The binder covered a patch of strands, loops and a short helical stretch on a bacterial CheW-like domain-containing protein, where hydrophobic side chains lay beside charged and polar ones. All structures and binding outcomes here came from computational prediction, and none was tested experimentally.

Target sequence: MAQSAETKANKKTLELATFYVGEALCGMDILKIQEINKLLEMTEVPQAPEYVKGILNLRGQIVTVIDLGRKLDLSPTQVSGTSRNIIVNSTDEYIGLLVDRISDVERADWDKIEHAPANIGGIQGKFFEGVFKSKDHLIGILNAEEVLKGES

Starting nanobody: QVQLVESGGGSAQPGGSLRLSCAVSGSNIRVKVMGWFRQAPGKQRELVARIGRILGYINYADSVKGRFTISRDNGWNTVYLQSNSLKPEDSAVYYCNVVVSYPGEPQQYEYWGQGTQVTVSS

A model of the two together, with the target as the first chain:
């Protein structure tokens, strides 16, 4: 029996939701996203880390919203009409990622994803699980575990 | 348990049309993505089209753009593939594919249909 038609069924592809944090184009596996909302009214959390923008009540669930610009050690996310709150799963809770604006969905072949360097455009490489070079853009694929990690 | 029931396959002449359907059922599921893959003998299984909840995205393989249209019902219980302008190279087994989650669980589950044959005469 020959494997003359060996299938690369194990070859992984990602549909990346892409979005801007400042001028950085970031991406995340779209399957990790539960929903994307316009900025909702939030309650500030005294004594929380600076990257915690606040909390909100999303249909009875308390959602902590992280200012992704601050989390990545960039300028704070600028709240505007294009700002969006990306709701993602983190183990047993939902967490919001505040970003400057949403971009397109990109399809990335797994074998074309490169390892993230130690620093990408002023952002520590630990926040990325890889980089994908689109035709005209470099997309930093966020390490969701590292981004959603609490205080270290 | 999730069940996928495919229908609409069969034979067509070049330039003809077929409409594939896949009914998705399961208790207490939230469908996140539905789509179609295909596999011809001796070739790798390839994406044909996917439709997802987030950002309302639809993704087509380059080989079917403009000829195939993916759609779904409002309840996310059925995905369709309207396959127009069929070519002999479209001949393959077509598989329904869904990704679902259950309320209160962070994990996602992928399910595949049994496949339905599409044959376009040469």
């Amino acid at each position: 029996m020959a494997q003359s038609a060996e299938t690369k069924a194990n070859k992984k592809t990602l549909e990346l939701a892409t979005f801007y944090v400042g001028e950085a184009l970031c991406g995340m596996d779209i399957l990790k996203i539960q929903e994307i909302n316009k900025l909702l009214e939030m309650t500030e959390v005294p004594q929380a880390p600076e990257y915690v923008k606040g909390i909100l009540n999303l249909r009875g669930q308390i959602v902590t919203v992280i200012d992704l610009g601050r989390k990545l050690d960039l300028s704070p996310t600028q709240v505007s009409g294009t700002s969006r709150n990306i709701i993602v799963n983190s183990t047993d809770e939902y967490i919001g990622l505040l970003v400057d604006r949403i971009s397109d969905v990109e399809r990335a072949d797994w074998d074309k994803i490169e390892h993230a360097p130690a620093n990408i455009g002023g952002i520590q490489g630990k926040f990325f699980e890889g980089v994908f070079k689109s035709k005209d853009h470099l997309i930093g694929i966020l390490n969701a575990e590292e981004v959603l990690k609490g205080e270290s | 348990q999730v069940q996928l029931v495919e229908s609409g396959g069969g034979s067509a002449q070049p330039g003809g049309s077929l409409r594939l359907s896949c009914a998705v059922s399961g208790s207490n599921i939230r469908v996140k993505v539905m789509g179609w893959f295909r596999q011809a003998p001796g070739k790798q299984r390839e994406l044909v089209a996917r439709i997802g909840r987030i950002l309302g995205y639809i993704n087509y393989a380059d080989s079917v753009k403009g000829r195939f249209t993916i759609s779904r019902d409002n309840g996310w219980n059925t995905v369709y593939l309207q396959s127009n302008s069929l070519k002999p190279e479209d001949s393959a087994v077509y598989y329904c594919n869904v990704v679902v989650s259950y309320p209160g669980e962070p994990q996602q589950y992928e399910y595949w249909g049994q496949g339905t044959q599409v044959t376009v005469s040469s």

Residues were numbered sequentially along each chain, not by an antibody scheme. At the start, the binder's CDR2 made most of the contacts: I54, L55 and Y57 lay on a largely hydrophobic patch that included target I30, I33, I36, I102 and V105, while R50 and N59 engaged target E15. In CDR1, K32 hydrogen-bonded to the backbone of target L31, and in CDR3, P106 rested on target T91. Each step made replacements in the reference, the best design up to that point, and was compared with it.

Step 1 was S101D/G104F, at two CDR3 positions that had no consistent contact with the target. The variant was predicted to bind about as well as the start, which remained the reference. The binder shifted, setting F104 against target Q61, while D101 only grazed target Q34 and N89. Binder R30 reached target Q34, and binder K32 packed against target L31. The contacts did not explain why these additions brought no gain.

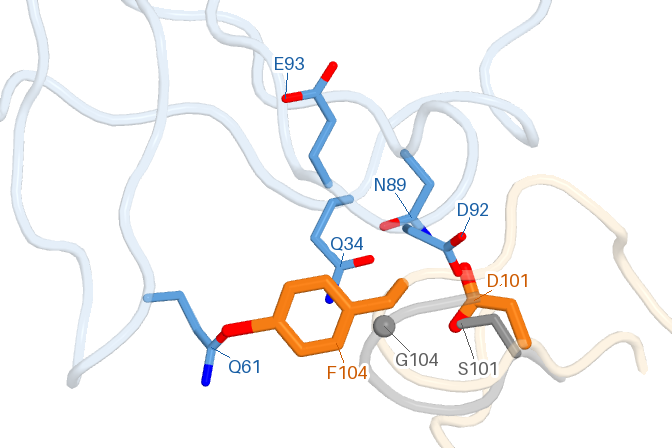
S101D/G104F near target Q34, Q61, N89, D92 and E93, with the old binder laid onto the new pose, old side chains in gray, new ones in orange and target residues in blue. These views use one predicted model apiece and draw its polar contacts as dashes; the discussion ignores those that don't recur across predictions.

Step 2, Y57W, changed the CDR2 tyrosine that lay against target E15, I30 and V105. This replacement was predicted to bind far worse and was dropped. The variant could not be placed on the target with confidence, so no new contacts could be read. The larger indole may not have fitted the space occupied by the tyrosine.

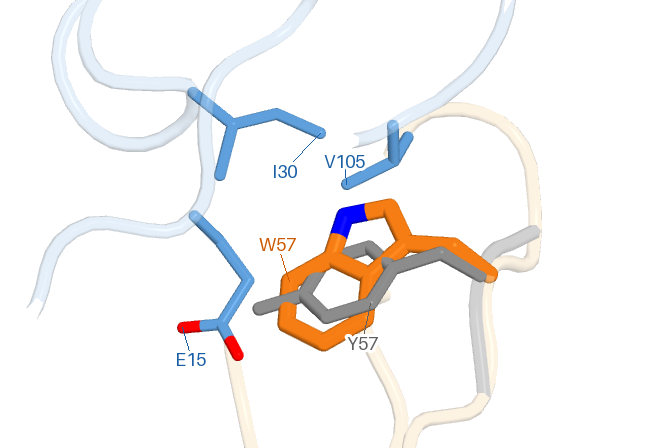
Y57W with target E15, I30 and V105, the variant laid onto the earlier design's pose.

Step 3, Y57H, put a smaller ring in place of the same tyrosine, beside target E15, I30 and V105. It was expected to reduce affinity greatly, and Y57 stayed. Again no reliable pose emerged. With both a larger and a smaller ring disfavored, the site seemed to need tyrosine's particular shape, a hydrophobic ring with a hydroxyl at its tip.

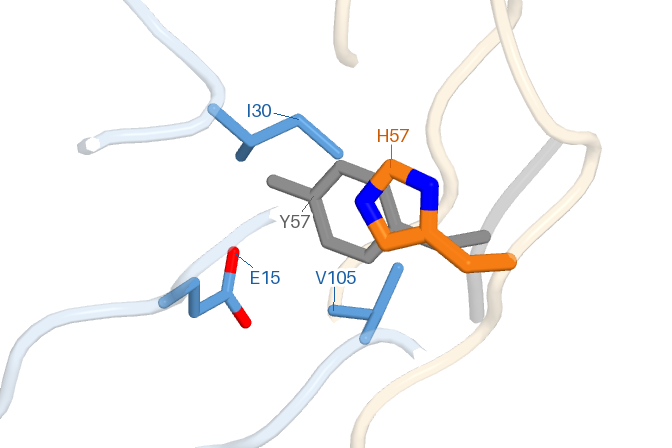
Y57H with target E15, I30 and V105.

Step 4 was N59W/G104F. In CDR2, N59 had hydrogen-bonded to target E15, whereas G104 had no regular partner. The pair was predicted to bind better and became the reference. In a shifted pose, W59 packed against target R107. F104 lay among target Q61, D92, E93 and Y94, and its backbone hydrogen-bonded to that of D92. Binder R30 gained packing and a backbone hydrogen bond at target Q34, binder K32 packed against target L31, and binder I54 left target I36. Aromatic rings can lie favorably along arginine and other long side chains, which may have helped at both sites, but this step could not divide the credit.

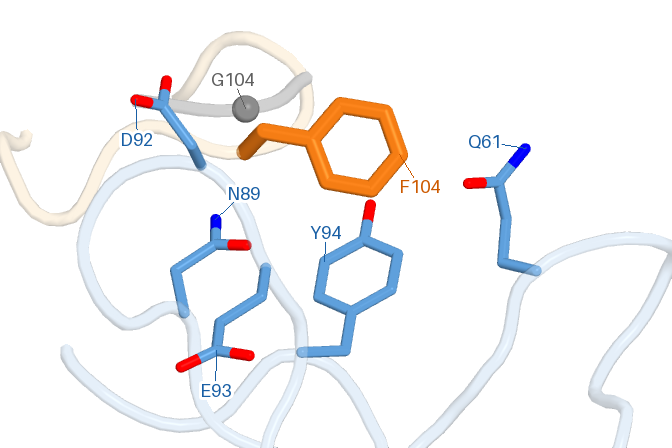
G104F with target Q61, N89, D92, E93 and Y94, the old binder laid onto the new pose.

Step 5, Q108N, shortened a CDR3 glutamine that packed against target L31 and hydrogen-bonded to its backbone. The replacement was expected to enhance affinity and was carried forward. N108 kept both interactions, so the contacts offered no explanation. Possibly the shorter amide made the same bond with less flexibility to give up.

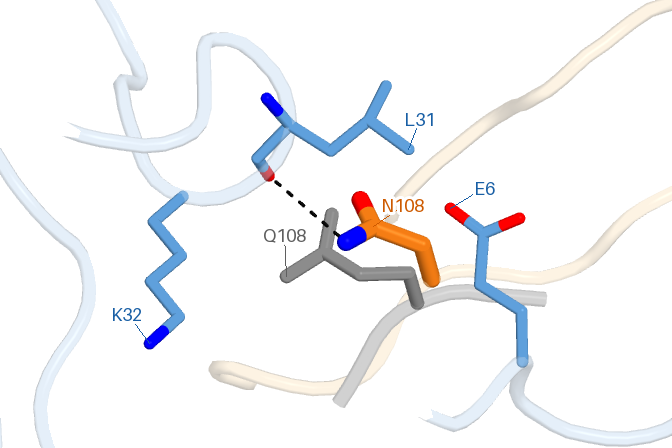
Q108N with target E6, L31 and K32.

Step 6, W59D, exchanged the tryptophan lying on target R107 for a small acid. The variant was predicted to bind worse, so the reference kept W59. D59 formed a salt bridge with R107 but also sat close to the like charge of target E15, and binder R50 lost its packing against E15. The salt bridge apparently could not make up for the missing ring and the nearby repulsion.

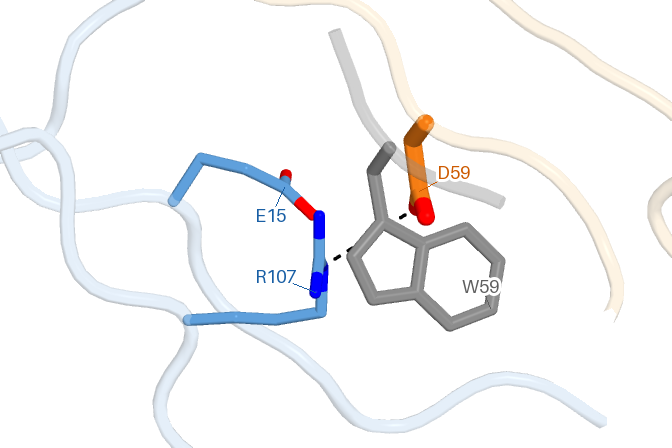
W59D with target E15 and R107.

Step 7, Y111N, concerned a CDR3 tyrosine that only brushed target Q3, near the N-terminus. Predicted to bind better, this variant became the reference. N111 had no lasting contact with the target, and binder K32 no longer packed against target L31. Nothing in those changes accounted for the gain, which may have come indirectly through the conformation of CDR3.

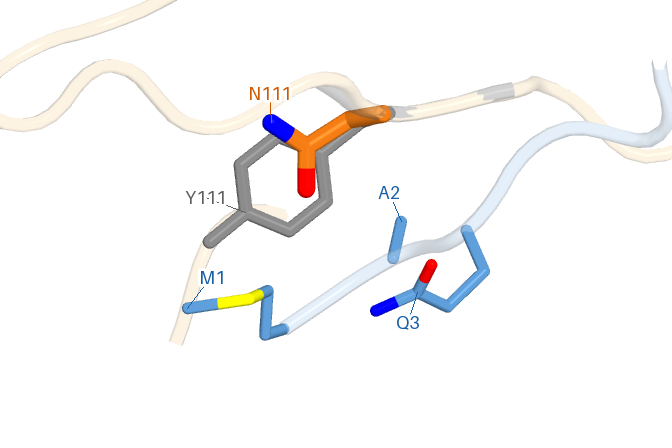
Y111N with target M1, A2 and Q3.

Step 8, W59N, put the original asparagine in place of the ring on target R107. A large reduction in affinity was expected, and the replacement was discarded. N59 hydrogen-bonded to target E15 and still touched R107, but the binder moved. Binder K32 gained contacts with target L31 and I33, and binder I54 with target I36. Binder V33, R50 and L55 lost their packing against target L31, E15 and D104, respectively. This single replacement showed that W59 mattered in its own right. Since both small polar residues fell short, the broad ring probably helped hold the pose.

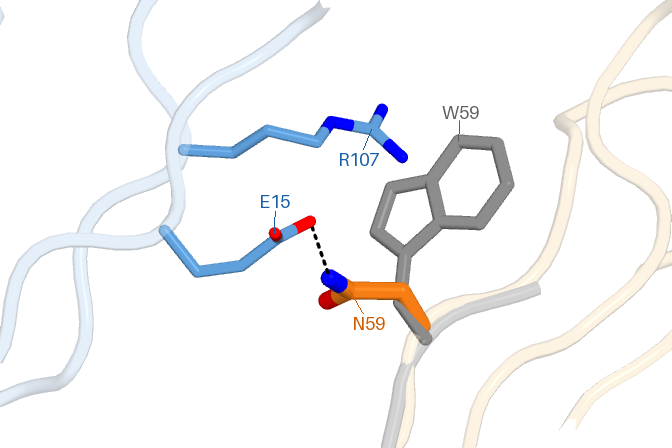
W59N with target E15 and R107.

Step 9, E110D, shortened a CDR3 acid that had no settled contact with the target. Predicted affinity was essentially unchanged, and the reference stood. D110 came only into faint contact with target T7, consistent with a position at the margin of the interface.

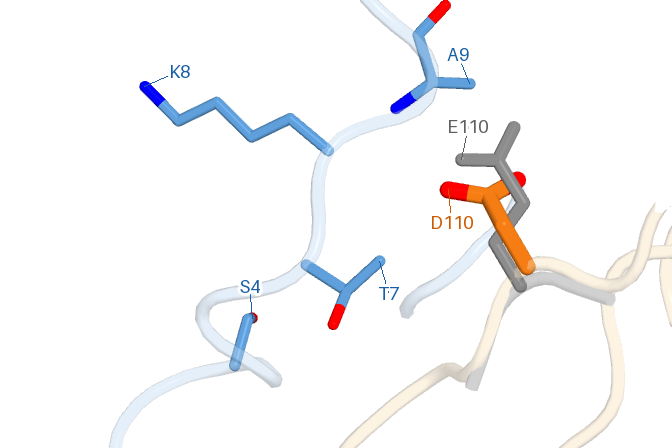
E110D with target S4, T7, K8 and A9.

Step 10, V33F, enlarged a CDR1 valine that rested on target L31. The variant was predicted to bind much worse and was not kept. F33 touched both target I30 and L31, and the pose shifted. Binder K32, I54 and L55 picked up contacts with target I33, I36 and A17, respectively. However, binder R30 lost packing against target Q34, binder R50 against target E15, and binder L55 against target D104. The ring probably needed more room than the site offered and displaced the binder.

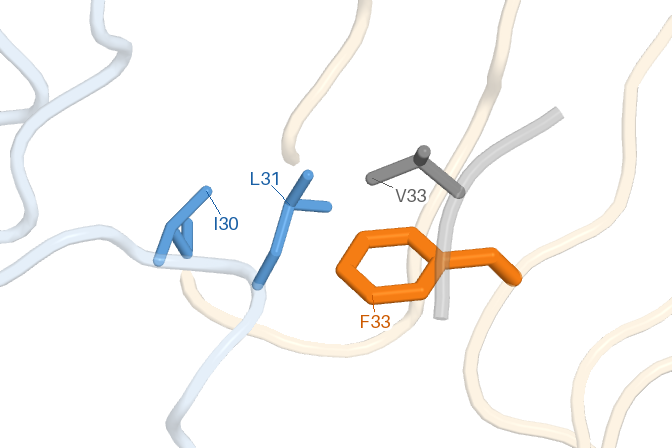
V33F with target I30 and L31.

Step 11 was R30I/F104G. In CDR1, R30 had packed against target Q34 and hydrogen-bonded to its backbone. F104 had contacted target Q61, D92, E93 and Y94, with a backbone bond to D92. Together the replacements were expected to reduce affinity sharply, and neither was retained. In the altered pose, binder I30 scarcely reached target Q34, and G104 only skimmed target N89, T91 and Y94. Binder K32 gained a bond to the backbone of target I33, but binder V33 left target L31, binder L55 left target D104, and binder Y57 lost a hydrogen bond to target R107. Losing the arginine's bond, the ring's packing or both could have been responsible.

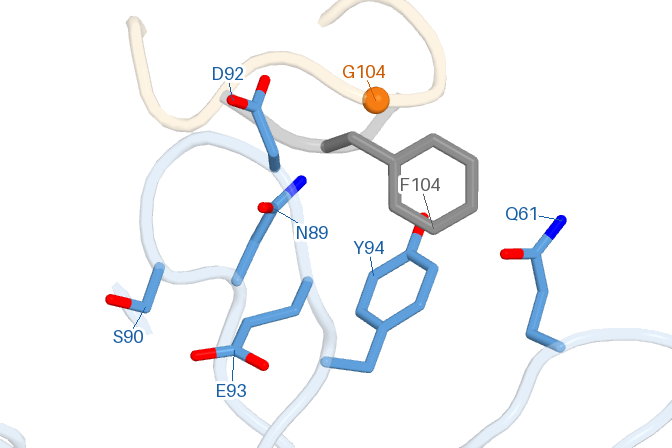
F104G with target Q61, N89, S90, D92, E93 and Y94.

Step 12 was I54D/S101G. Binder I54 had lain against target I30, I33 and E35, while S101 had made only glancing contact with target Q34. This variant was predicted to bind far worse, leaving the reference as it was. It had no dependable pose. An acid placed between hydrophobic side chains and a glutamate was a plausible cause, although a more flexible CDR3 from the glycine could also have contributed.

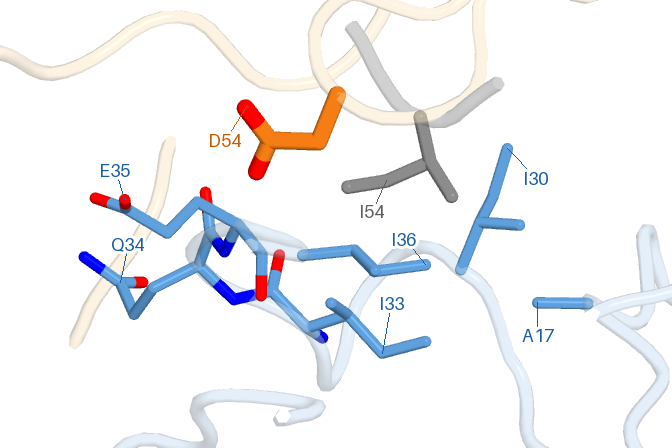
I54D with target A17, I30, I33, Q34, E35 and I36, the variant laid onto the earlier design's pose.

Step 13, I54V, removed one carbon from the isoleucine touching target I30, I33 and E35. Affinity was expected to fall, and I54 was retained. V54 still met target I30 and I33 but contacted I36 instead of E35. Binder K32 gained the backbone bond to target I33, while the contacts of binder V33 with target L31, binder L55 with target D104 and binder Y57 with target R107 were lost. The site therefore seemed to need isoleucine's full bulk as well as its hydrophobicity.

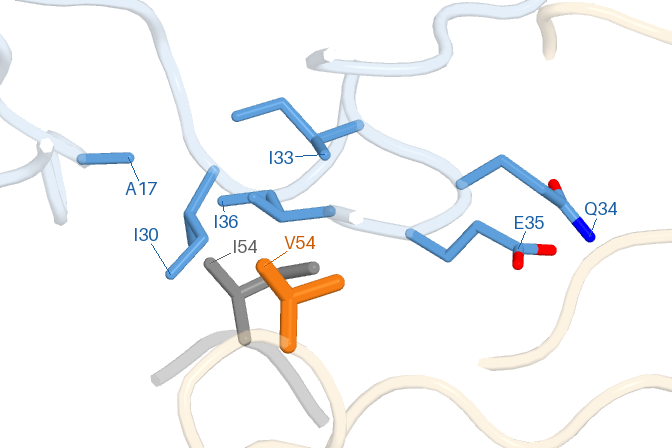
I54V with target A17, I30, I33, Q34, E35 and I36.

Step 14, E110I, put a hydrophobic side chain at a position where the glutamate had no steady partner. The variant was predicted to bind about as well as the reference and was not adopted. I110 packed against target E6 and formed a backbone-to-backbone hydrogen bond with target S4. Binder Q107 reached target A5 and E6, and packing against target L31 passed from binder N108 to binder K32. The target's N-terminal segment may have been too flexible for these added contacts to count for much.

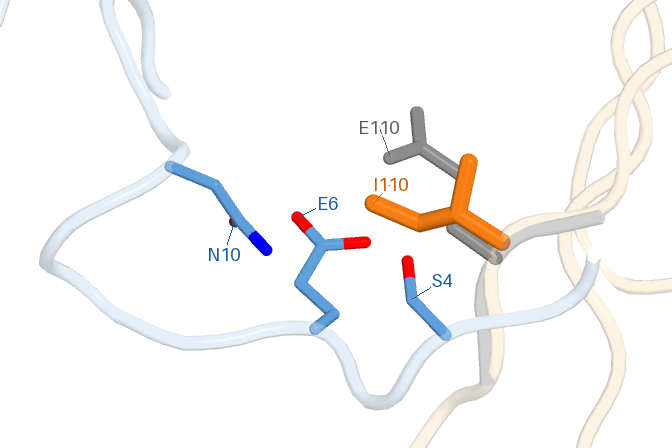
E110I with target S4, E6 and N10.

Step 15 was V33W/Y57M. Binder V33 had rested on target L31, while Y57 had packed against target E15, I30 and V105 and hydrogen-bonded to E15 and R107. The pair was predicted to bind far worse and was set aside. No trustworthy pose was found. Either replacement might have sufficed, since a large ring at position 33 and other residues at position 57 had each been disfavored alone.

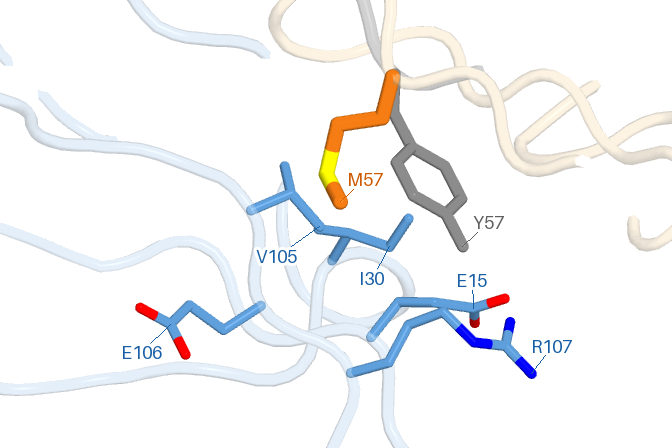
Y57M with target E15, I30, V105, E106 and R107, the variant laid onto the earlier design's pose.

The best design overall was the reference from step 7, carrying N59W/G104F/Q108N/Y111N. It was predicted to bind far better than the start, with a confidently modelled interface.

Final nanobody: QVQLVESGGGSAQPGGSLRLSCAVSGSNIRVKVMGWFRQAPGKQRELVARIGRILGYIWYADSVKGRFTISRDNGWNTVYLQSNSLKPEDSAVYYCNVVVSYPFEPQNYENWGQGTQVTVSS

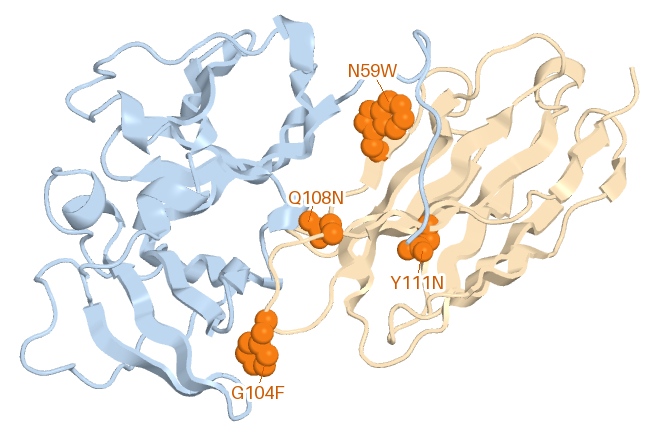
The whole final complex, with the target in pale blue, the binder in pale orange and side chains that differ from the start as orange spheres.

The predictions favored a closely fitted CDR2 on the hydrophobic patch around target I30, I33 and V105. That meant a full-sized aliphatic side chain at binder I54 and a tyrosine at position 57, able both to pack and to hydrogen-bond with target E15 and R107. They also favored a broad aromatic ring at binder position 59, lying on target R107. Binder L55, on target I36, I102, D104 and V105, and binder R50, salt-bridged to target E15, belonged to the same surface but were never varied.

Around target L31, the predictions preferred compact side chains: valine at binder position 33 and asparagine at 108, which joined binder K32 in bonding to the L31 backbone. Binder R30 at target Q34 and binder F104 at target Q61 and D92 to Y94 appeared worth keeping, though neither was changed alone. Asparagine was favored over tyrosine at binder position 111 for no evident reason, and position 110 was indifferent to the replacements tried. The changes to avoid were added bulk at binder position 33, a smaller or acidic residue at 54, the replacement of Y57, and small polar residues at 59, even when they offered a hydrogen bond or salt bridge.